Sequence changes in a minibinder for a Rhizoctonia solani protein

The target is an ERAP1-like C-terminal domain-containing protein from Rhizoctonia solani.

Target sequence: MFSTLPQYLFVPLVEKLGYDYKDTESPDVHELRTLAISQSAISEDAKQVSHIYVPAHLMTFINPNSVVRELRARFDHFRTSGDESKIPANLRRITYRIAVQYGGEKEYQTVKKIVENPTSPTSKLAAMLAMTHTQDKELIEQTLAYIDTGVKDQDVRSYFNGLASNHTARRRAAEFFQQDYDKLAKRFEGNFSFRYLVQYAFDSFSTEKDAEQFEEFFKDKDVSKFSMAYAQVSVRS

Starting binder sequence: DDDVAFDFELAFFLFRFFLHQIRSALDDDDDDDGDGGGSSFDHHHHKPRRYIRLFLLAVRFFLEDLEEKKKK

The predicted pose of the binder on its target:
């Protein structure tokens, strides 16, 4: 996995492209800008040691905190004034994610209010995914509890998908899925989307011990309705 | 000499990144579970071509930066 690679490729692109979208630009420029900003912001989250050699002359092109700082500033403006005009639609998802990931209760509650009173389906999705990126263990527990109390069936997969990519939360989300299994399985009886919950909940499982735990958990359960998802997780381990 | 090594290293990292994105895009077509009723047959080819276009665009921006660097 090359999680540090995007910093060296995309931060210089962000500096060239900026954060504003013009109608005179091609759609490819718009897509590249969004990709560069998103990849730069996610890479600045990484605390992992870079085991990839980076030539010294490339290090001078990297400003690792500038993208996160800008997105947080744009979200803070929205949070305090109600004015979302500084957050282009193309950047809504990454802006909400970064605000919650680097923020606390205030940012989390702001996106939760959007989930509960959305202005559009895309705003709701961005806010739901942002909730799943909190690094606060208390807010992670609140997010997991919210799956049972406030999340519509059609949106549950978005919560598990987001939690799977959150290194702080993803093992706890797997544990929660196992603890809540009977409730979730009954809730999703006859619903084909349940297979995605299995895939996302166990996305963190990668070792032989994980495979043994996965197979032991499902030993006495009927997996016929999600046999392909079961096989994918079992073989990956 | 150093500028040439810089170009090669950036191009190599960029190439690897976009190849990974193309592979991930091909793996994410599980939602095409036999619908068959698509409005355009070429629709399935858009994701790989999009990443190729984005790759070429990114290379162009890096080359422009190198041209500016040489002028200074």
């Amino acid at each position: 996995m090359f999680s540090t690679l995007p910093q060296y490729l995309f931060v210089p692109l962000v500096e060239k492209l900026g954060y504003d979208y013009k109608d005179t630009e091609s759609p490819d420029v718009h897509e590249l800008r969004t990709l560069a900003i998103s990849q730069s912001a996610i890479s600045e989250d990484a605390k992992q040691v870079s085991h990839i050699y980076v030539p010294a002359h490339l290090m001078t092109f990297i400003n690792p905190n500038s993208v996160v700082r800008e997105l947080r500033a744009r979200f803070d403006h929205f949070r305090t004034s109600g004015d979302e005009s500084k957050i282009p639609a193309n950047l809504r998802r990454i802006t909400y994610r970064i605000a919650v990931q680097y923020g606390g209760e205030k940012e989390y509650q702001t996106v939760k209010k959007i989930v509960e009173n959305p202005t559009s389906p895309t705003s709701k999705l961005a806010a739901m995914l942002a909730m799943t990126h909190t690094q606060d263990k208390e807010l992670i527990e609140q997010t997991l509890a919210y799956i049972d109390t406030g999340v519509k069936d059609q949106d549950v997969r978005s919560y598990f998908n987001g939690l799977a990519s959150n290194h702080t939360a993803r093992r706890r989300a797997a544990e929660f899925f196992q603890q809540d299994y009977d409730k979730l399985a009954k809730r999703f009886e006859g619903n084909f989307s349940f297979r995605y919950l299995v895939q996302y909940a166990f996305d963190s499982f990668s070792t032989e011990k994980d495979a043994e735990q996965f197979e032991e958990f499902f030993k006495d359960k009927d997996v016929s309705k999600f046999s392909m998802a079961y096989a994918q997780v079992s073989v990956r381990s | 000499d150093d500028d040439v090594a810089f170009d090669f290293e950036l191009a190599f990292f960029l190439f690897r990144f976009f190849l990974h994105q193309i592979r991930s895009a091909l793996d994410d077509d599980d939602d095409d579970d036999g619908d068959g009723g698509g409005s355009s047959f070429d629709h399935h080819h858009h994701k790989p071509r999009r990443y190729i276009r984005l790759f070429l665009l990114a290379v162009r921006f890096f080359l422009e930066d190198l041209e500016e660097k040489k002028k200074k």

Every structure and binding outcome below comes from computation, with no experimental measurement behind it.

1. Per the model, p.Phe6Leu, p.Phe17Tyr, p.Phe61Leu and p.Lys69Tyr together probably leave target recognition intact. The starting binder remains the reference, the best design so far and the basis for the next. The smaller leucines keep part of the old packing: Leu6 against target Leu58, and Leu61 against target Leu17. In a shifted pose, Tyr17 trades target Phe10 and Gln39 for Pro6, while Tyr69 finds no steady partner.

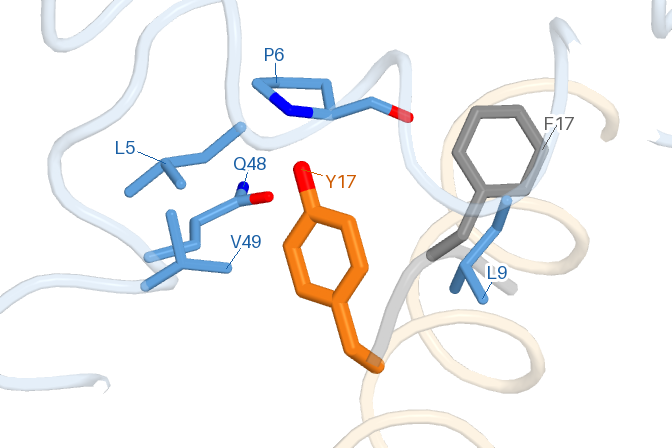
The p.Phe17Tyr site near target Pro6 and Leu9, with the old side chain overlaid in gray, the new one in orange and target residues in blue. Here and below, any dashes link polar atoms that lie close in one sampled model; a bond that most other predictions lack is treated as absent in the text.

2. The replacement p.Asp2Glu is predicted to be binding-neutral and is not kept. Neither acid makes steady target contact from the start of helix 1, so the extra methylene apparently has little to affect.

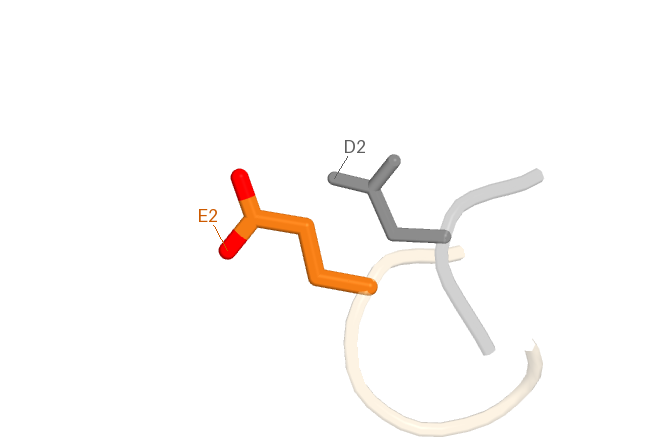
The p.Asp2Glu site, with no target residue close enough to draw.

3. Predicted binding deteriorates after p.Phe6Asn, p.Phe17Tyr, p.Leu54Asn and p.Phe61His, which are all dropped. The variant has no reliable placement on the target. In the reference, these positions cover largely nonpolar surface, including target Leu58, Leu9, Leu32 and Leu17. Making them all more polar plausibly costs hydrophobic burial, though no single replacement can be blamed.

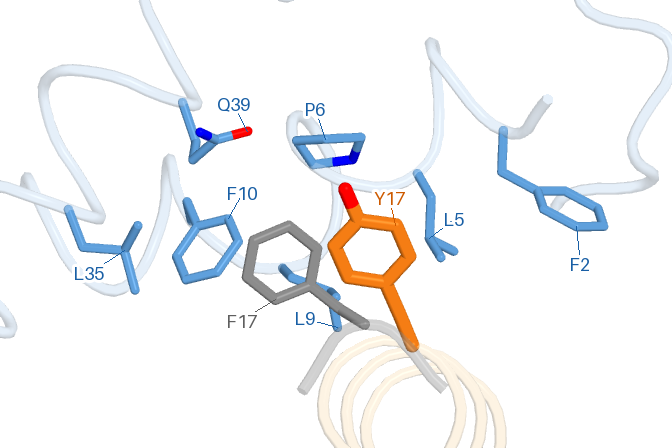
The p.Phe17Tyr site overlaid on the reference pose, near target Leu9, Phe10 and Gln39.

4. According to the model, p.Phe6Arg, p.Leu10Asn, p.Phe18Leu and p.Ala58Leu probably impair recognition, so the reference stands. With the docking uncertain, only the old contacts offer clues. Arg6 and Asn10 bring polar groups where the reference meets target Leu58 and grazes Leu9. Binder Phe18 loses the ring that lies against target Leu35, and leucine may be too bulky where Ala58 meets target Leu32.

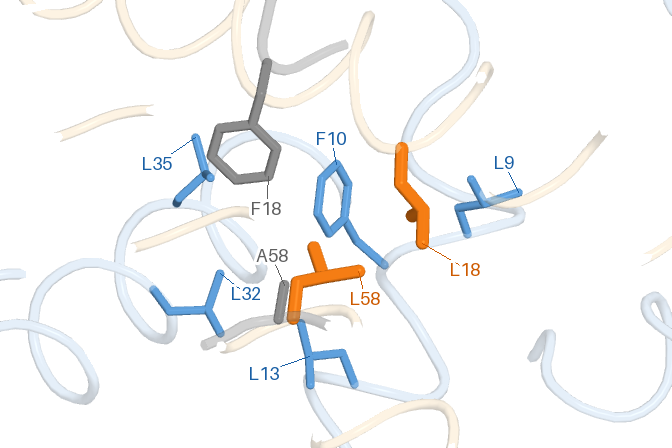
The p.Ala58Leu and p.Phe18Leu sites, with target Leu13, Leu32 and Leu35.

5. Pairing p.Phe13Tyr with p.Ala58Pro is a predicted loss for binding, and both are discarded. No dependable pose emerges. Proline lacks the backbone NH needed within helix 2, making it a reasonable suspect, but the hydroxyl added where Phe13 contacts target Leu9 could also contribute.

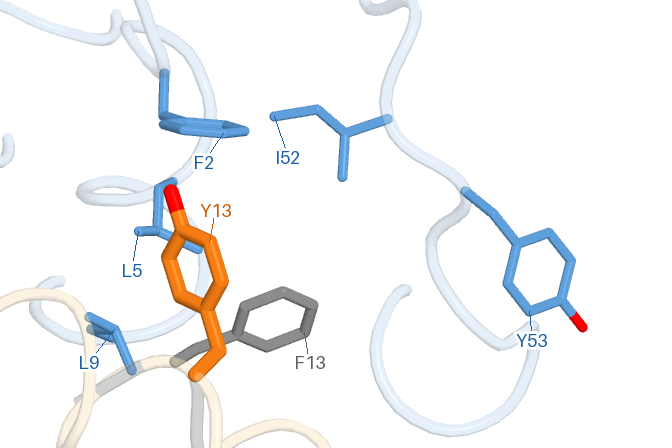
The p.Phe13Tyr site overlaid on the reference pose, near target Leu5, Leu9 and Ile52.

6. Modelled binding improves after p.Phe62His, and this design becomes the reference. In helix 2, Phe62 rests against target Leu13. Histidine keeps that contact in a shifted pose, adds target Pro12 and hydrogen-bonds to the backbone of target Leu9. The likely advantage is a ring that can both pack and satisfy a polar backbone group.

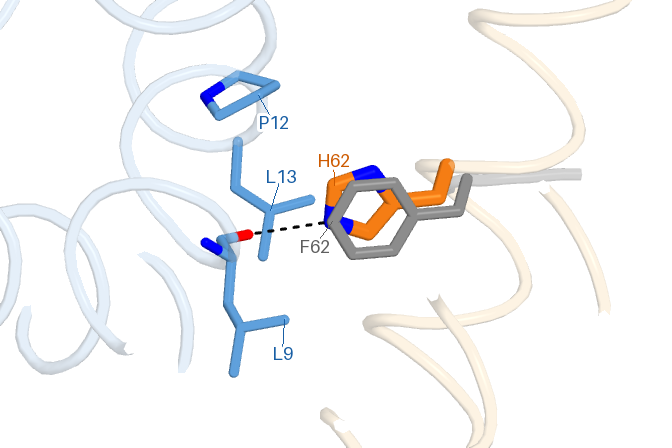
The p.Phe62His site, with target Leu9, Pro12 and Leu13.

7. Per the model, p.Leu54Ala with p.His62Glu probably impairs recognition severely, and neither is kept. The binder cannot be placed with confidence. Alanine is probably too short to match Leu54's reach across target Asp28, Glu31 and Leu32. Glutamate removes the His62 ring and, when charged, cannot donate a side-chain hydrogen bond. Either could account for the drop.

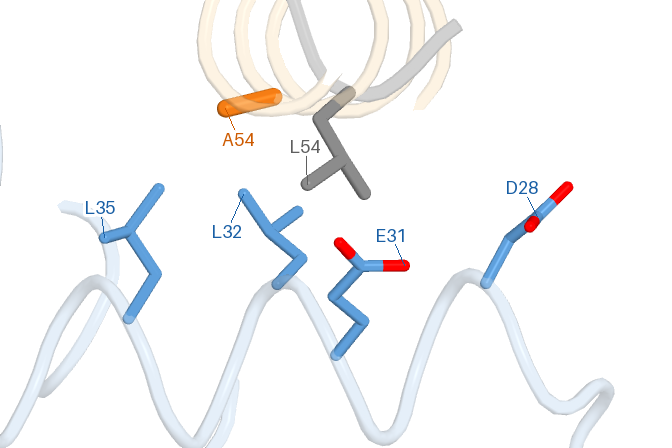
The p.Leu54Ala site, with target Asp28, Glu31, Leu32 and Leu35.

8. Combining p.Ala5Leu, p.Leu54Phe, p.Glu64Arg and p.Glu68Ile is a large predicted loss, so the reference is unchanged. The pose is again unresolved. Binder Glu68 gives up its salt bridge to target Lys16, and Arg64 puts a like charge near that lysine. Phenylalanine may also crowd the space Leu54 fills, whereas Ala5 has no steady contact to lose.

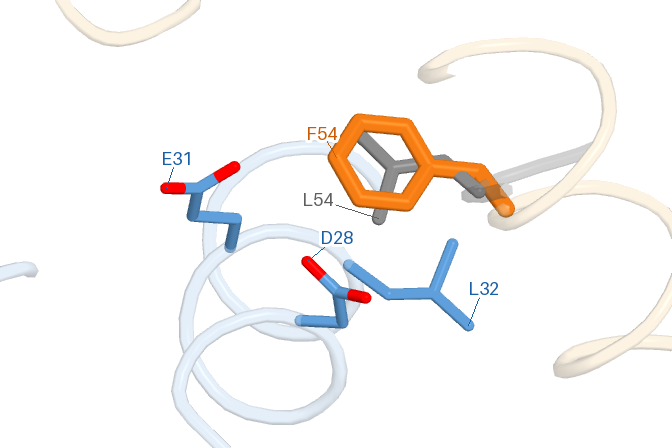
The p.Leu54Phe site, with target Asp28, Glu31 and Leu32.

9. Computed binding remains comparable after p.Asp35Gly, p.Ser39Glu, p.Arg50Gln and p.Leu54Ile, which are not carried forward. The pose shifts, but Ile54 still meets target Glu31 and Leu32, suggesting that a similarly sized aliphatic group suffices here. The salt bridges from binder Asp35 to target Arg157 and from Arg50 to target Glu31 disappear with no evident net cost. Loop position 39 has no steady contact either way.

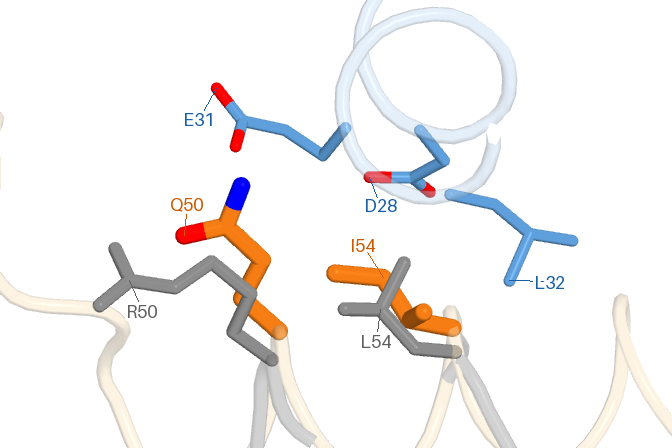
The p.Leu54Ile and p.Arg50Gln sites, with target Asp28, Glu31 and Leu32.

10. The model suggests that p.Ala5Gly, p.Glu9Gln, p.Asp35His and p.Phe61His together impair recognition, and the set is dropped. Binder Phe61 spans target Lys16, Leu17 and Leu32, but His61 retains only the lysine. Losing both leucines is a plausible cause. However, His35 also forfeits the bridge to target Arg157, and Gly5 may loosen helix 1. Gln9 only brushes target Pro55.

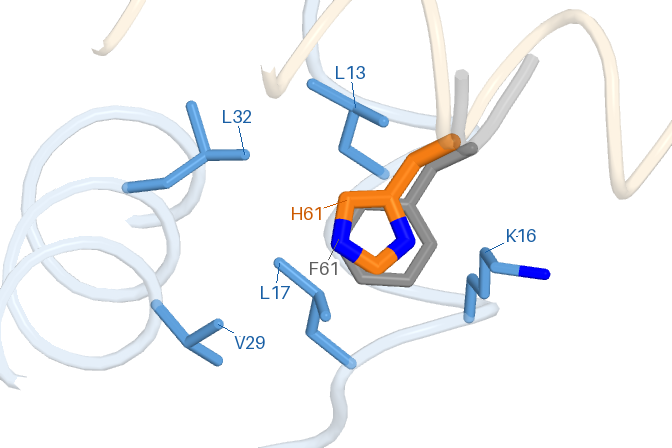
The p.Phe61His site, with target Lys16, Leu17 and Leu32.

11. The replacement p.Leu14Ile is a predicted loss for binding, so leucine stays. Both isomers sit against target Leu9, and the contacts do not explain the difference. Branching closer to the backbone may suit this part of helix 1 less well.

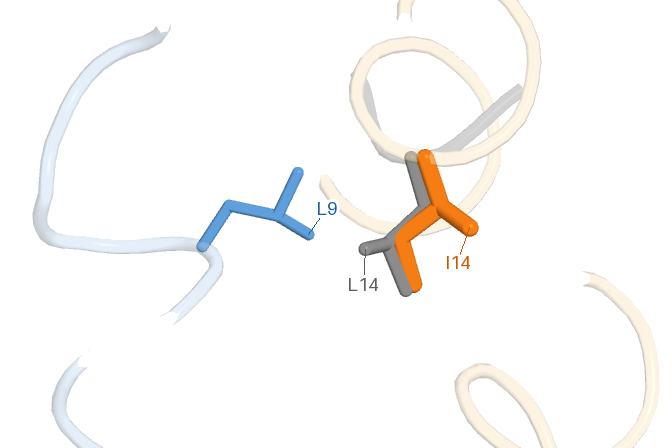
The p.Leu14Ile site, with target Leu9.

12. Binding is expected to remain comparable after p.Glu9Ile and p.Arg50Ser, leaving the reference in place. As the pose shifts, position 9 loses its marginal contacts with target Pro55 and His57, and Ser50 only skims target Glu31. As in design 9, the Arg50 salt bridge looks dispensable.

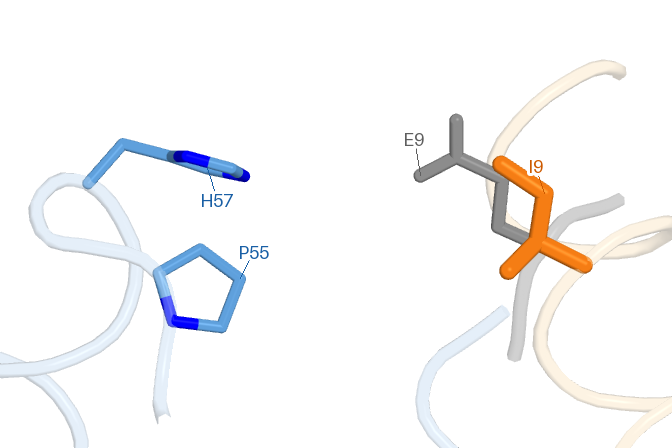
The p.Glu9Ile site, with target Pro55 and His57.

13. Per the model, p.Ala5Ile and p.Arg16Glu probably leave recognition intact, and neither is adopted. Ile5, like alanine, has no steady target partner. Position 16 moves from grazing target Met1 to packing against target Phe2. The tolerated charge reversal suggests that this is a peripheral site.

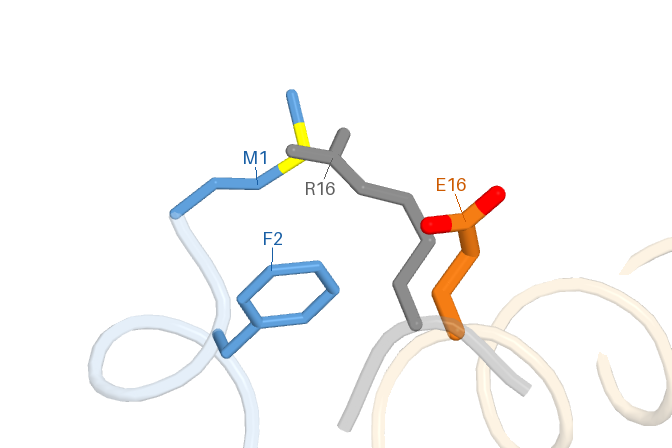
The p.Arg16Glu site, with target Met1 and Phe2.

14. On its own, p.Asp32Pro is computed to be binding-neutral and is not retained. The binder's loop loses a hydrogen bond to target Tyr196, and proline makes no steady contact in its place. That bond apparently contributes little.

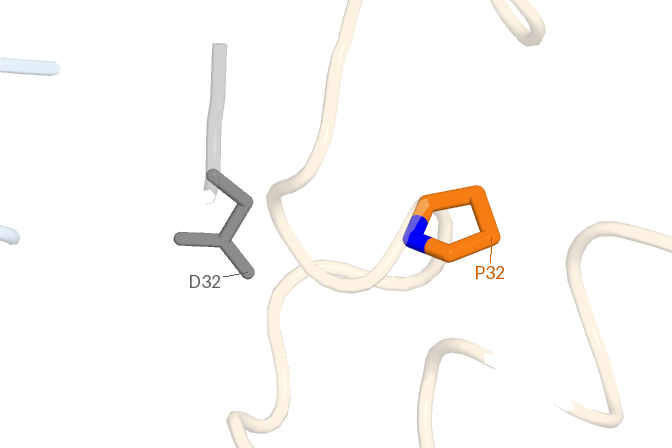
The p.Asp32Pro site with the old binder overlaid, and no target residue close enough to draw.

15. Predicted binding improves after p.Phe13Ala and p.Asp65Trp, giving a new reference. Binder Asp65 only grazes target Lys16, whereas Trp65 packs against target Pro12, Glu15, Lys16, Phe61 and Ile62 and hydrogen-bonds to Glu15. An indole suits such a mixed surface, offering a broad face and an NH donor.

Ala13 keeps target Leu9 and exchanges Leu5 and Pro55 for Ile52. In the shifted pose, binder Asp3 hydrogen-bonds to target His57, and Phe6 gains target Val54 and Pro55 while losing target Phe61. The tryptophan's contacts are suggestive, but the smaller alanine may also help the binder settle.

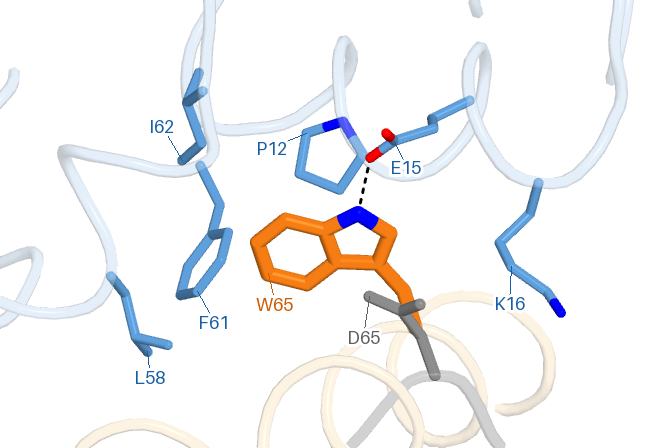
The p.Asp65Trp site, with target Pro12, Glu15, Lys16, Phe61 and Ile62.

16. By the model's estimate, p.Phe6Tyr, p.Glu9Gln, p.Leu10Val and p.Asp32Pro probably enhance recognition, and all pass into the reference. Gln9 packs against target Ile52 and Tyr53 and hydrogen-bonds to the Tyr53 backbone, a good use of an amide beside a strand. Tyr6 keeps target Val54, Pro55 and Leu58 but loses Tyr53. Val10 sits more fully against target Leu9, and Pro32 against target Tyr196.

Elsewhere, binder Asp33 gains a hydrogen bond to target Tyr200, while His62 loses target Leu13. Gln9 and Pro32 appear without net benefit in designs 10 and 14 respectively, so any contribution from them may depend on context.

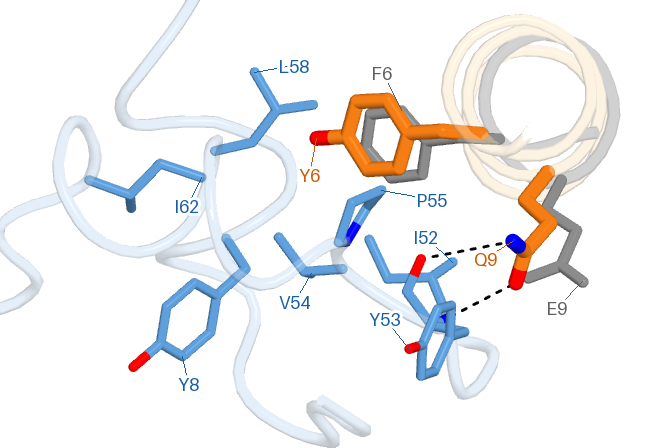
The p.Phe6Tyr and p.Glu9Gln sites, with target Ile52, Tyr53, Val54, Pro55 and Leu58.

17. Combining p.Val10Gln, p.Arg16Tyr, p.Phe17Trp and p.Phe18Ile is a large predicted loss, and the reference stands. Gln10 only grazes target Leu9, and Ile18 loses target Leu35. Tyr16 and Trp17 both reach target Phe2, but Trp17 gives up target Gln39. Binder Leu14 also loses target Phe10, and Asp33 its bond to target Tyr200. The new aromatic contacts seem unable to offset poorer packing along helix 1.

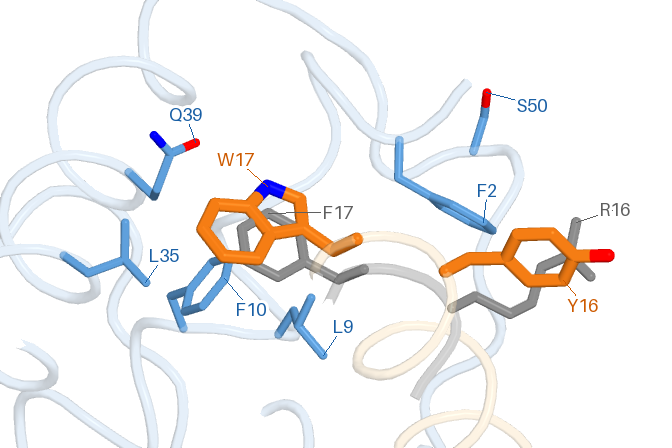
The p.Phe17Trp and p.Arg16Tyr sites, with target Phe2, Phe10, Leu35 and Gln39.

Design 16 is the best overall, with a confidently modelled interface and predicted binding far better than the start. It carries p.Phe6Tyr, p.Glu9Gln, p.Leu10Val, p.Phe13Ala, p.Asp32Pro, p.Phe62His and p.Asp65Trp.

Final binder sequence: DDDVAYDFQVAFALFRFFLHQIRSALDDDDDPDGDGGGSSFDHHHHKPRRYIRLFLLAVRFHLEWLEEKKKK

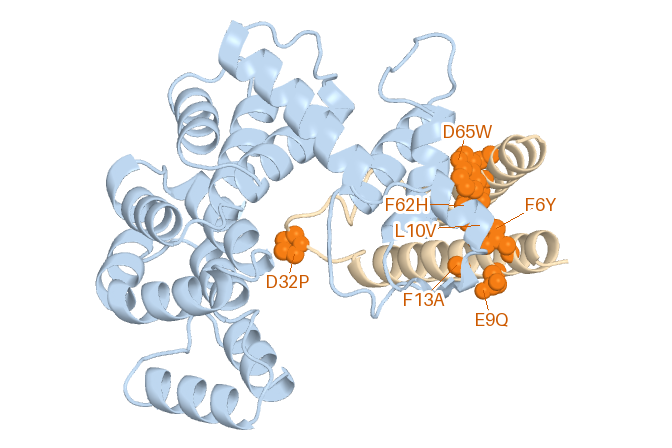
The final complex, with the target in pale blue, the binder in pale orange and side chains that differ from the start as orange spheres.

The predictions favor two binder helices that cover the target's nonpolar helical surface. In helix 1, that means a hydrophobic or aromatic residue at 6 against target Leu58, with Val10, Ala13 and Leu14 around target Leu9, and Phe17 and Phe18 over target Phe10 and Leu35. In helix 2, it means leucine or isoleucine at 54, a small residue at 58 and a nonpolar one at 61, around target Leu32 and Leu17.

They also favor side chains that can both pack and hydrogen-bond: His62 by target Pro12, Trp65 by target Glu15, and Gln9 by the Tyr53 strand. Only His62 is supported by an isolated replacement, and its original hydrogen bond is absent from the final model. Acids at 64 and 68 complement target Lys16, while the charge at binder positions 16 and 50 appears flexible.

The predictions argue against isoleucine at 14. Less certainly, because these changes come in groups, they disfavor strongly polar residues at 6, 10, 54 or 61, a large size change at 54, bulk or proline at 58, and loss of the ring at 18.